# Side-chain replacements in a minibinder against prephenate dehydratase

Target, prephenate dehydratase: MPGTPPTRFVYLGPEGTFAEQALRTVPAAEHGTRTPARSVGEALESVRAGDADAALVPMENSIGGAVGVTLDELAEGEPLVITREVILPVEFVLGARPGTPLAAVRSVAAHPQASTQCRGWLHTYLPDAVVVDVLSNGAAAAGAAAGEYDAAICAPVGAARHRLAVLADKIADHPDAVTRFALLSRPGPPPPPTGDDVTSLAVYIAHDRVGALLSVLMELAVRGVNLTRIESRPTGEALGRYVFFLDCTGHVADVRLGEALQGLRRVCADVRFLGSYPRHRWAEGAGERPVPRPPACRTPTTPTRRPGWPGYAPAS

Starting binder: MLLELAKDPRARDNFGQIASQNLPYLVEIFRPLYEESEGKEEYAEEIIEDMREIVEEYEEAER

Backbone model:
């Protein structure tokens, strides 16, 4: 008689955060254990050590961009692979004890990052309420439930955990903000291809980084492999050495992508496979939502058109 | 290198898609790499401008 213990999931805590909310969308996590970790490093180490089977950690968000600590752990630690991505809207709610009218709210508990993201809403609808800084959105929800504050800014899962009534939803100033989470496991066979997959790689460049980056892009382009995300991080080895994190359309079992990976290994100092996994599918009725891409943080550059560039026709 | 894409329309189109989706990040990545390349300033700027032209061409064709 087979006795399979429940799958052990760890997530970046504390309880009541968007990471817990994201983990709860993973079907296998419904029947597994879900344990908060105090940091991304702790979560990932528990998977490496075999104390957990998988960890859900943030990879990037549309406001702050890439989560550096997660990328650094993927590039520098013992190998882990992504088996699933989860993209979650950043949809803060205002939660209060049931029966609390919005007009009666005089204090609002929130983590400072949450209250900052809801500043416009608070100014418009609760201009006289005192915002009280707390250590987490989960602590805000717990305090509101205990009567320490009239209301809390929190994730929907935090309000539900503490049985708060939702006085207002979607109160964040940036309604399109999302966070992308990755579910990380010890190396093993990737999930089967779905026909709509992402492959993530880390490529390491030692010398001639301009030429090497161009070679990376060309290896993908000539084989028709689409690159949907690129991020660079300095390594801890030497000034000027970089790792590039790439998200490609396709699965490692696809011939084009397999050939591209071999091409990348010839032009890069090293290549680390970070996983092939299903692209996040938005729920029906949610419409199309973008992958989290931060706004470009650059000074606009006026293009200088070179005379004689083939294939370009002026509008006139 | 980028000029060789003019000779392969499929590869040029694929590169255009990649660059169109990633151009602001590519520019920010190339800028520091250029600064570390000692005396290759004009080369890196030409690469960025070539990418912009390929992106403009790709996006025009997609309209």
């Amino acid at each position: 008689m087979p006795g399979t213990p429940p799958t052990r999931f760890v997530y970046l805590g504390p309880e009541g955060t968007f990471a817990e909310q994201a983990l709860r969308t993973v079907p296998a996590a419904e029947h597994g254990t879900r344990t908060p970790a105090r940091s991304v490093g702790e979560a990932l180490e528990s998977v490496r050590a075999g104390d957990a089977d998988a960890a859900l950690v943030p990879m990037e968000n549309s406001i702050g961009g890439a989560v550096g600590v997660t990328l650094d752990e993927l590039a520098e630690g013992e190998p882990l692979v992504i088996t699933r991505e989860v993209i979650l809207p950043v949809e803060f709610v205002l939660g209060a004890r049931p029966g609390t009218p919005l007009a009666a709210v005089r204090s609002v508990a929130a983590h400072p990052q949450a209250s900052t993201q809801c500043r416009g809403w608070l100014h418009t609808y609760l201009p006289d309420a005192v915002v009280v800084d707390v250590l987490s959105n989960g602590a805000a929800a717990a305090g509101a439930a205990a009567g320490e504050y009239d209301a809390a800014i929190c994730a929907p899962v935090g309000a539900a955990r503490h049985r708060l009534a939702v006085l207002a939803d979607k109160i964040a100033d940036h309604p399109d903000a999302v966070t992308r989470f990755a579910l990380l496991s010890r190396p093993g066979p990737p999930p089967p291809p779905t026909g709509d997959d992402v492959t993530s790689l880390a490529v390491y460049i030692a010398h001639d980084r301009v030429g090497a980056l161009l070679s990376v892009l060309m290896e993908l382009a000539v084989r028709g492999v689409n690159l949907t995300r690129i991020e660079s991080r300095p390594t801890g080895e030497a000034l000027g050495r970089y790792v590039f994190f790439l998200d490609c359309t396709g699965h490692v079992a696809d011939v084009r992508l397999g050939e591209a990976l071999q091409g990348l290994r010839r032009v890069c100092a090293d290549v680390r496979f970070l996983g092939s996994y299903p692209r996040h599918r938005w729920a029906e009725g949610a419409g199309e939502r973008p992958v989290p891409r931060p706004p470009a943080c650059r000074t606009p550059t006026t293009p200088t058109r070179r005379p004689g560039w083939p294939g370009y026709a002026p509008a006139s | 290198m980028l000029l060789e894409l003019a000779k392969d329309p499929r590869a040029r189109d694929n590169f255009g898609q990649i660059a169109s989706q990633n151009l602001p990040y590519l520019v920010e990545i190339f800028r520091p790499l250029y600064e570390e390349s000692e005396g290759k300033e004009e080369y890196a700027e030409e690469i960025i401008e070539d990418m912009r032209e390929i992106v403009e061409e790709y996006e025009e064709a997609e309209r």

The site combines a largely hydrophobic target helix, Arg209 to Val222, with an adjoining loop and a strand running from Thr228 to Ser232. The 63-residue binder has three helices and meets this surface mainly through the second. All structures and binding effects described here are computed predictions, and none is an experimental measurement. Replacements always refer to the binder, and each mutant is built on and compared with the running best.

## The central contacts and the outer helices

The first mutant combines p.Asn22Leu and p.Glu57Ser. Binder Asn22, in helix 2, hydrogen-bonds to the target's Leu227 backbone and Arg293 and rests against Ile230, while Glu57 in helix 3 has no persistent target contact. The result is a predicted loss. The mutant cannot be placed reliably on the target, so its contacts are unknown. Leucine cannot make asparagine's side-chain hydrogen bonds, a plausible cause, although the two replacements are not separated.

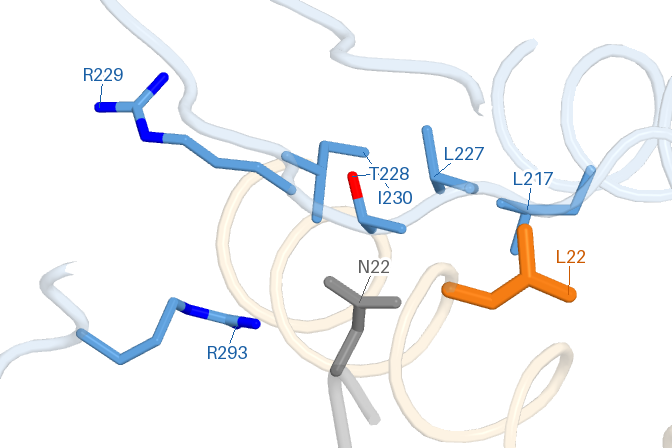
The p.Asn22Leu mutant is overlaid on the earlier pose near target Leu227, Ile230 and Arg293, with the old side chain gray, the new one orange and target residues blue. The close-ups each come from a single predicted structure, whose polar contacts are dashed; the description keeps to bonds found in a majority of the models.

The pair p.Leu3Met and p.Ile54Trp alters positions in helices 1 and 3, neither in sustained contact with the target. A predicted loss is probable, though not certain. No dependable binding geometry emerges, and the original contacts offer no explanation.

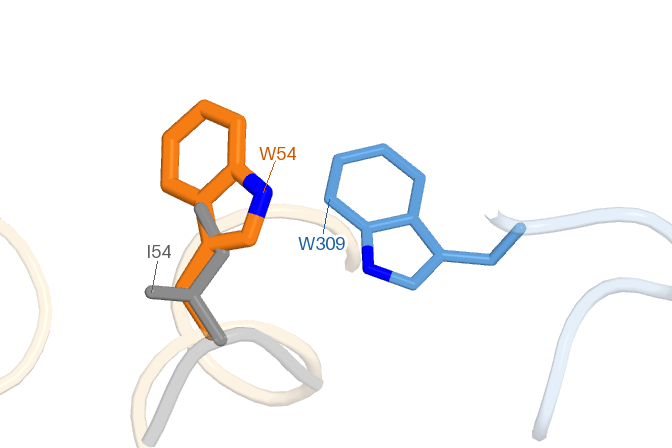
Replacement p.Ile54Trp is superimposed on the earlier pose, with target Trp309 drawn.

Replacement p.Phe30Gln changes a helix 2 ring that lies against target Val210, Leu213 and Leu214. A large predicted loss follows, and the starting design remains the running best. The mutant's placement is again unresolved. A polar amide is presumably a poor cover for three aliphatic side chains, which offer it no hydrogen bonds in return for lost water.

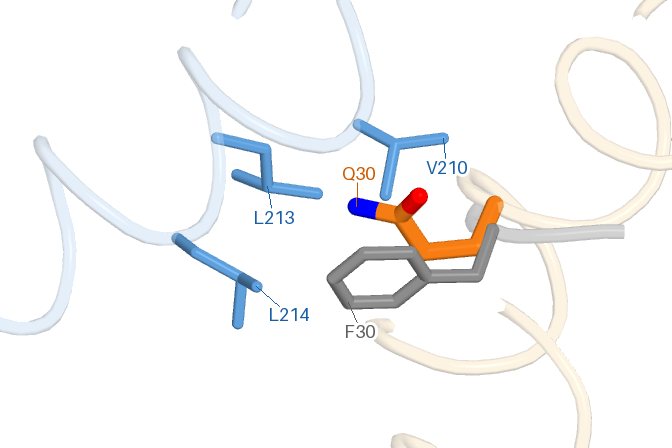
Replacement p.Phe30Gln is overlaid on the earlier pose beside target Val210, Leu213 and Leu214.

## The two ends of the main helix

Next come p.Pro32Arg and p.Tyr43Gln together. Binder Pro32, within helix 2, only grazes target Tyr242, and Tyr43 in helix 3 contacts target Val210. This mutant shows a large predicted gain and becomes the running best. The binder shifts on the site: Arg32 hydrogen-bonds to target Ser232, Glu36 gains a bond to target Tyr242, and Gln43 still touches Val210. Binder Tyr25 and Ile29 lose contact with target Arg293 and Leu213, respectively. Proline lacks the backbone NH that a helix uses for hydrogen bonding, so its removal may steady helix 2, but neither replacement is tested alone.

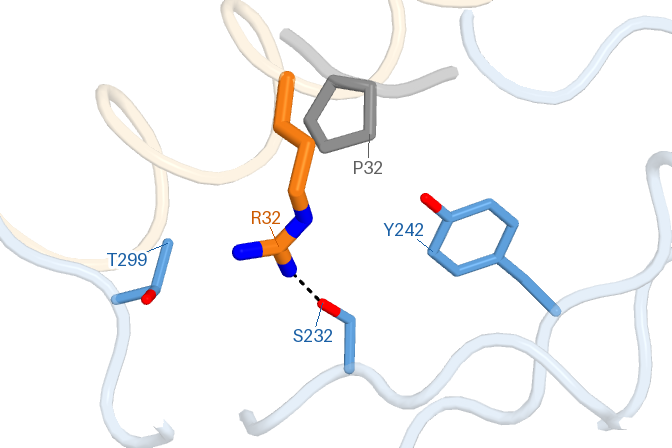
Replacement p.Pro32Arg is shown with target Ser232, Tyr242 and Thr299.

Near the other end of helix 2, p.Asn14Ser shortens a residue that touches target Ala221 and hydrogen-bonds to its backbone. The prediction is a loss. Serine keeps both interactions, so the local contacts do not account for the outcome, although the distant bond from binder Arg32 to target Ser232 disappears.

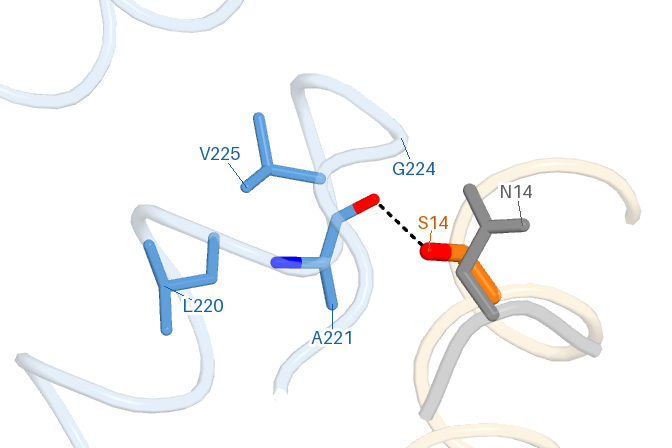
Replacement p.Asn14Ser appears beside target Leu220, Ala221, Gly224 and Val225.

In the mutant carrying p.Glu28Trp and p.Leu33Tyr, the original glutamate touches target Thr299, and the leucine meets target Arg209, Val210 and Tyr242. Together these helix 2 replacements bring a large predicted loss. Trp28 lies against target Pro300, Tyr33 adds target Phe244 to the leucine's partners, and binder Arg32 again loses its bond to Ser232. The larger rings may crowd this part of the interface, though either could be responsible.

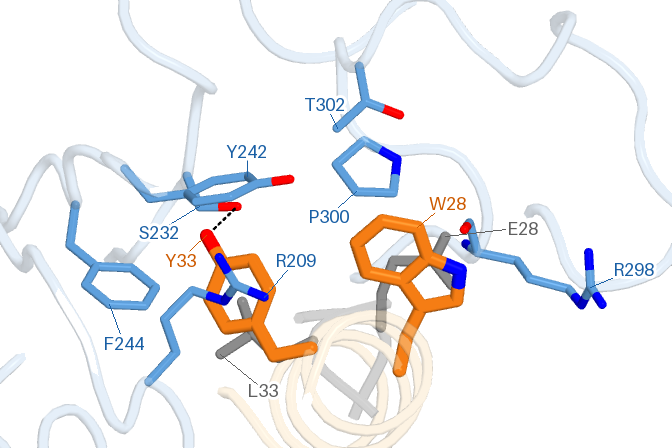
Replacements p.Leu33Tyr and p.Glu28Trp are shown with target Arg209, Ser232, Tyr242, Phe244 and Pro300.

## The target strand and its surroundings

Midway along helix 2, p.Tyr25Lys replaces a ring resting on target Pro294. It gives a predicted gain and is carried forward. Lys25 lies along target Ile230 and Glu231 and forms a salt bridge with the latter, while binder Ile29 regains target Leu213. Lysine probably suits this strand because its methylene groups can cover the isoleucine while its amine reaches the carboxylate.

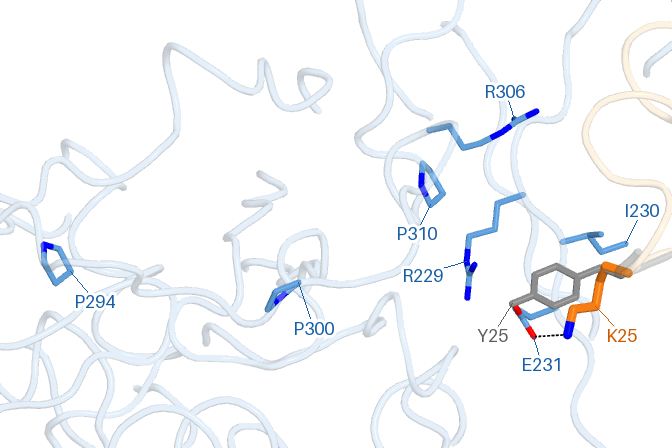
Replacement p.Tyr25Lys is drawn with target Ile230, Glu231 and Pro294.

Binder Gln17, also in helix 2, touches target Asn226 and is exchanged in p.Gln17Lys. Predicted binding is essentially unchanged, and the running best keeps glutamine. Lysine makes the same contact, apparently finding no partner for its charge.

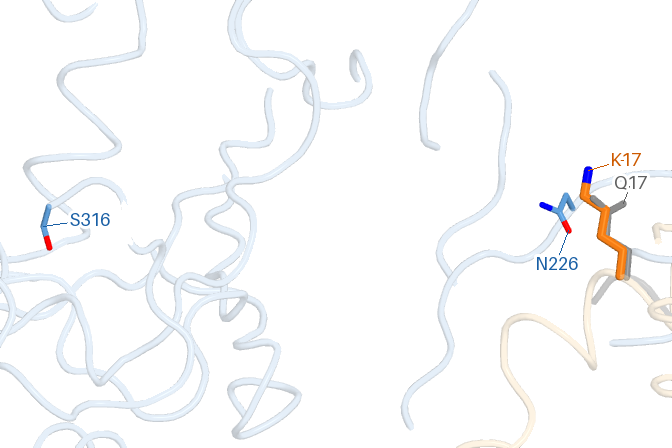
Replacement p.Gln17Lys is shown near target Asn226 and Ser316.

Another mutant pairs p.Gln17Lys with p.Leu5Ile, which changes a helix 1 leucine lying on target Met218. Neither gain nor loss is predicted, and the pair is not retained. Ile5 and Lys17 preserve the contacts with Met218 and Asn226. Binder Glu36 and Ser37 gain hydrogen bonds to target Arg209, while Met1 and Phe30 lose target Ser215 and Leu214, respectively. These changes may offset each other.

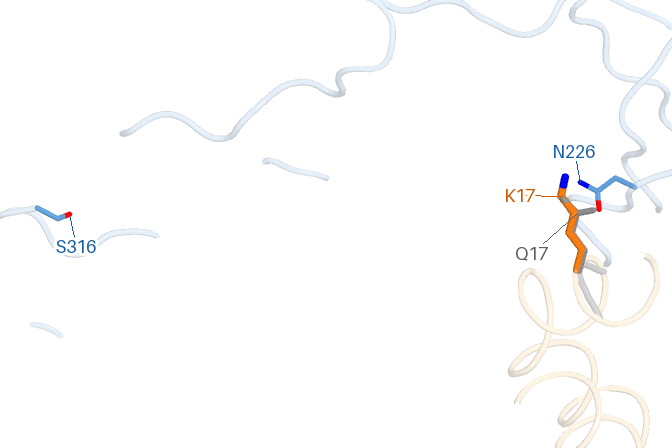
Replacement p.Gln17Lys in the double mutant appears with target Asn226 and Ser316.

Replacements p.Phe30Leu and p.Arg32Glu alter the ring covering target Val210, Leu213, Leu214 and Leu217, and the arginine bonded to target Ser232. The predicted effect is neutral, leaving the running best in place. Leu30 reaches only Leu213, which binder Leu26 now touches in place of Ile29, and Glu32 hydrogen-bonds to target Ser232 and Tyr242. Unless the two effects cancel, this suggests that position 30 needs hydrophobicity more than aromaticity and that position 32 need not be positive.

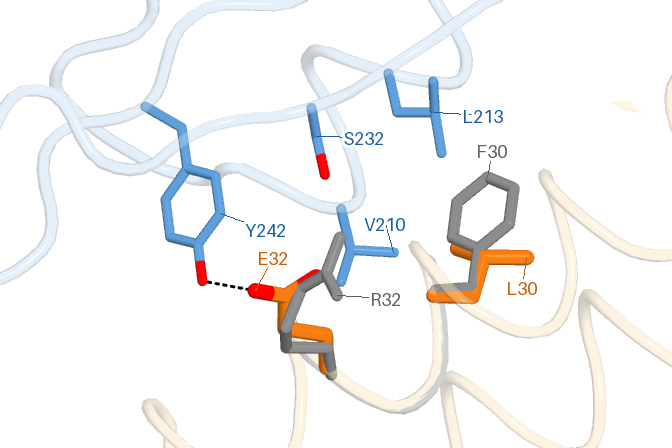
Replacements p.Phe30Leu and p.Arg32Glu are shown with target Val210, Leu213, Ser232 and Tyr242, the old binder overlaid on the new pose.

With p.Lys25Thr, the binder exchanges the side chain that lies on target Ile230 and pairs with Glu231. Predicted binding stays about level, and lysine is kept. Threonine retains only the Ile230 contact, so the salt bridge appears dispensable. The earlier gain may owe more to removing tyrosine or to a comfortable fit against Ile230.

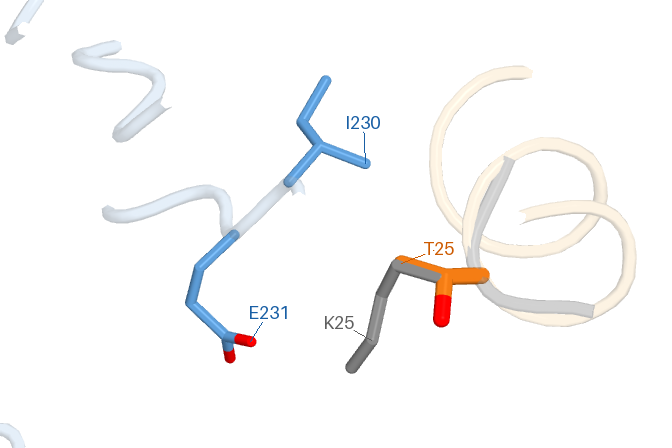
Replacement p.Lys25Thr is drawn beside target Ile230 and Glu231.

The same lysine, with the same partners, is replaced in p.Lys25His. Here a loss is predicted. Histidine touches both target residues and hydrogen-bonds to Glu231 and the Ile230 backbone, but binder Met1 and Ile29 lose target Ser215 and Leu213. Since tyrosine also fares worse than lysine, a rigid ring may fit poorly here, whatever hydrogen bonds it adds.

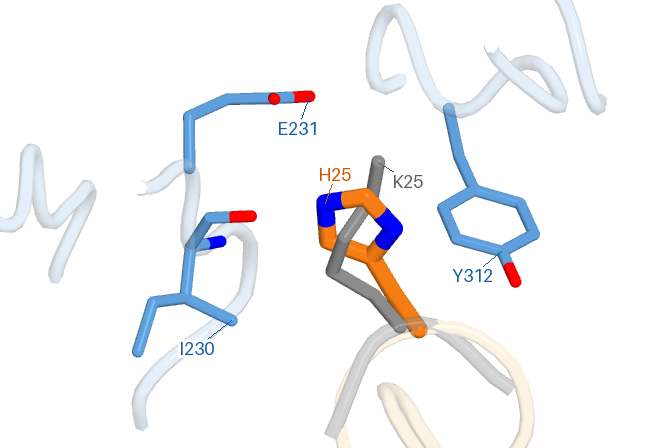
Replacement p.Lys25His appears with target Ile230, Glu231 and Tyr312.

## The start of the target helix

The combination of p.Gln17Lys and p.Gln43Tyr changes the glutamine beside target Asn226 and restores the starting residue at position 43, where glutamine now has no lasting target contact. A predicted gain makes this the running best. Lys17 still touches Asn226, while Tyr43 covers target Val210 and Gly211 and hydrogen-bonds to the glycine backbone. Binder Glu41 bonds to the Val210 backbone despite approaching the like-charged target Asp208, and Phe30 loses target Leu214. Because p.Gln17Lys alone is neutral, tyrosine is the likely contributor, perhaps because glycine leaves room for its ring. This also points to p.Pro32Arg as the source of the earlier large gain.

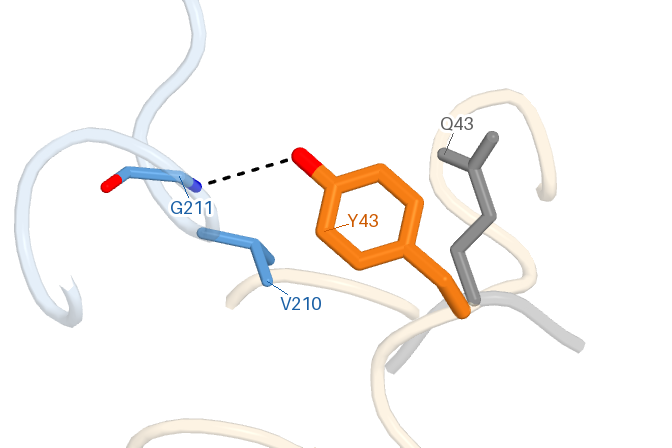
Replacement p.Gln43Tyr is shown against target Val210 and Gly211.

Replacements p.Leu33Tyr and p.Tyr43Ile change that tyrosine along with the leucine seated among target Arg209, Val210, Leu213, Tyr242 and Phe244. The mutant registers a predicted loss. Tyr33 touches target Asp208, Tyr242 and Phe244 and bonds to Ser232, but Ile43 makes no stable contact, and binder Glu41 loses its new interactions. Added contacts from binder Phe30 to target Leu214 and from Tyr34 to Val210 seem not to compensate. Both Tyr33 mutants lose ground, although neither isolates that replacement.

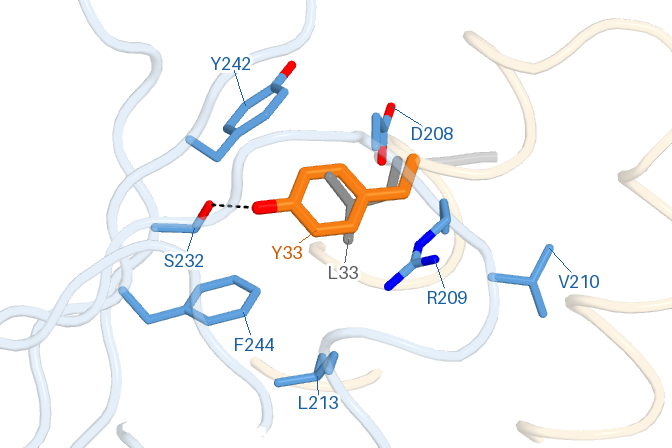
Replacement p.Leu33Tyr is drawn among target Asp208, Ser232, Tyr242 and Phe244.

## The interface as a whole

The best design overall carries p.Gln17Lys, p.Tyr25Lys and p.Pro32Arg, with Tyr43 restored. It has a confidently modelled interface and a large predicted gain over the start.

Final binder: MLLELAKDPRARDNFGKIASQNLPKLVEIFRRLYEESEGKEEYAEEIIEDMREIVEEYEEAER

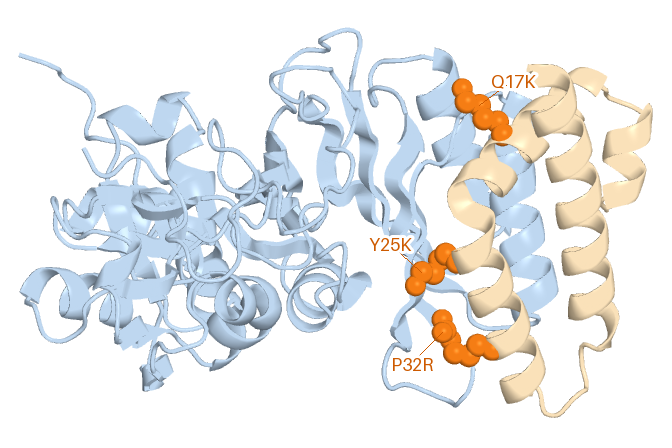
The final complex shows the target in pale blue, the binder in pale orange and side chains differing from the start as orange spheres.

The predictions favor a proline-free stretch of helix around position 32 and a hydrophobic face, formed by binder Phe15, Ile18, Leu26, Ile29, Phe30 and Leu33, against the target helix and neighbouring strands. Along the borders they favor asparagines at 14 and 22 for backbone hydrogen bonds, lysine or threonine at 25, a long polar residue reaching target Ser232 from 32, and tyrosine at 43. Position 17 accepts glutamine or lysine. They disfavor glutamine at 30, serine at 14 and rings at 25 and, on the weaker evidence of paired replacements, leucine at 22, tryptophan at 28, tyrosine at 33 and isoleucine at 43.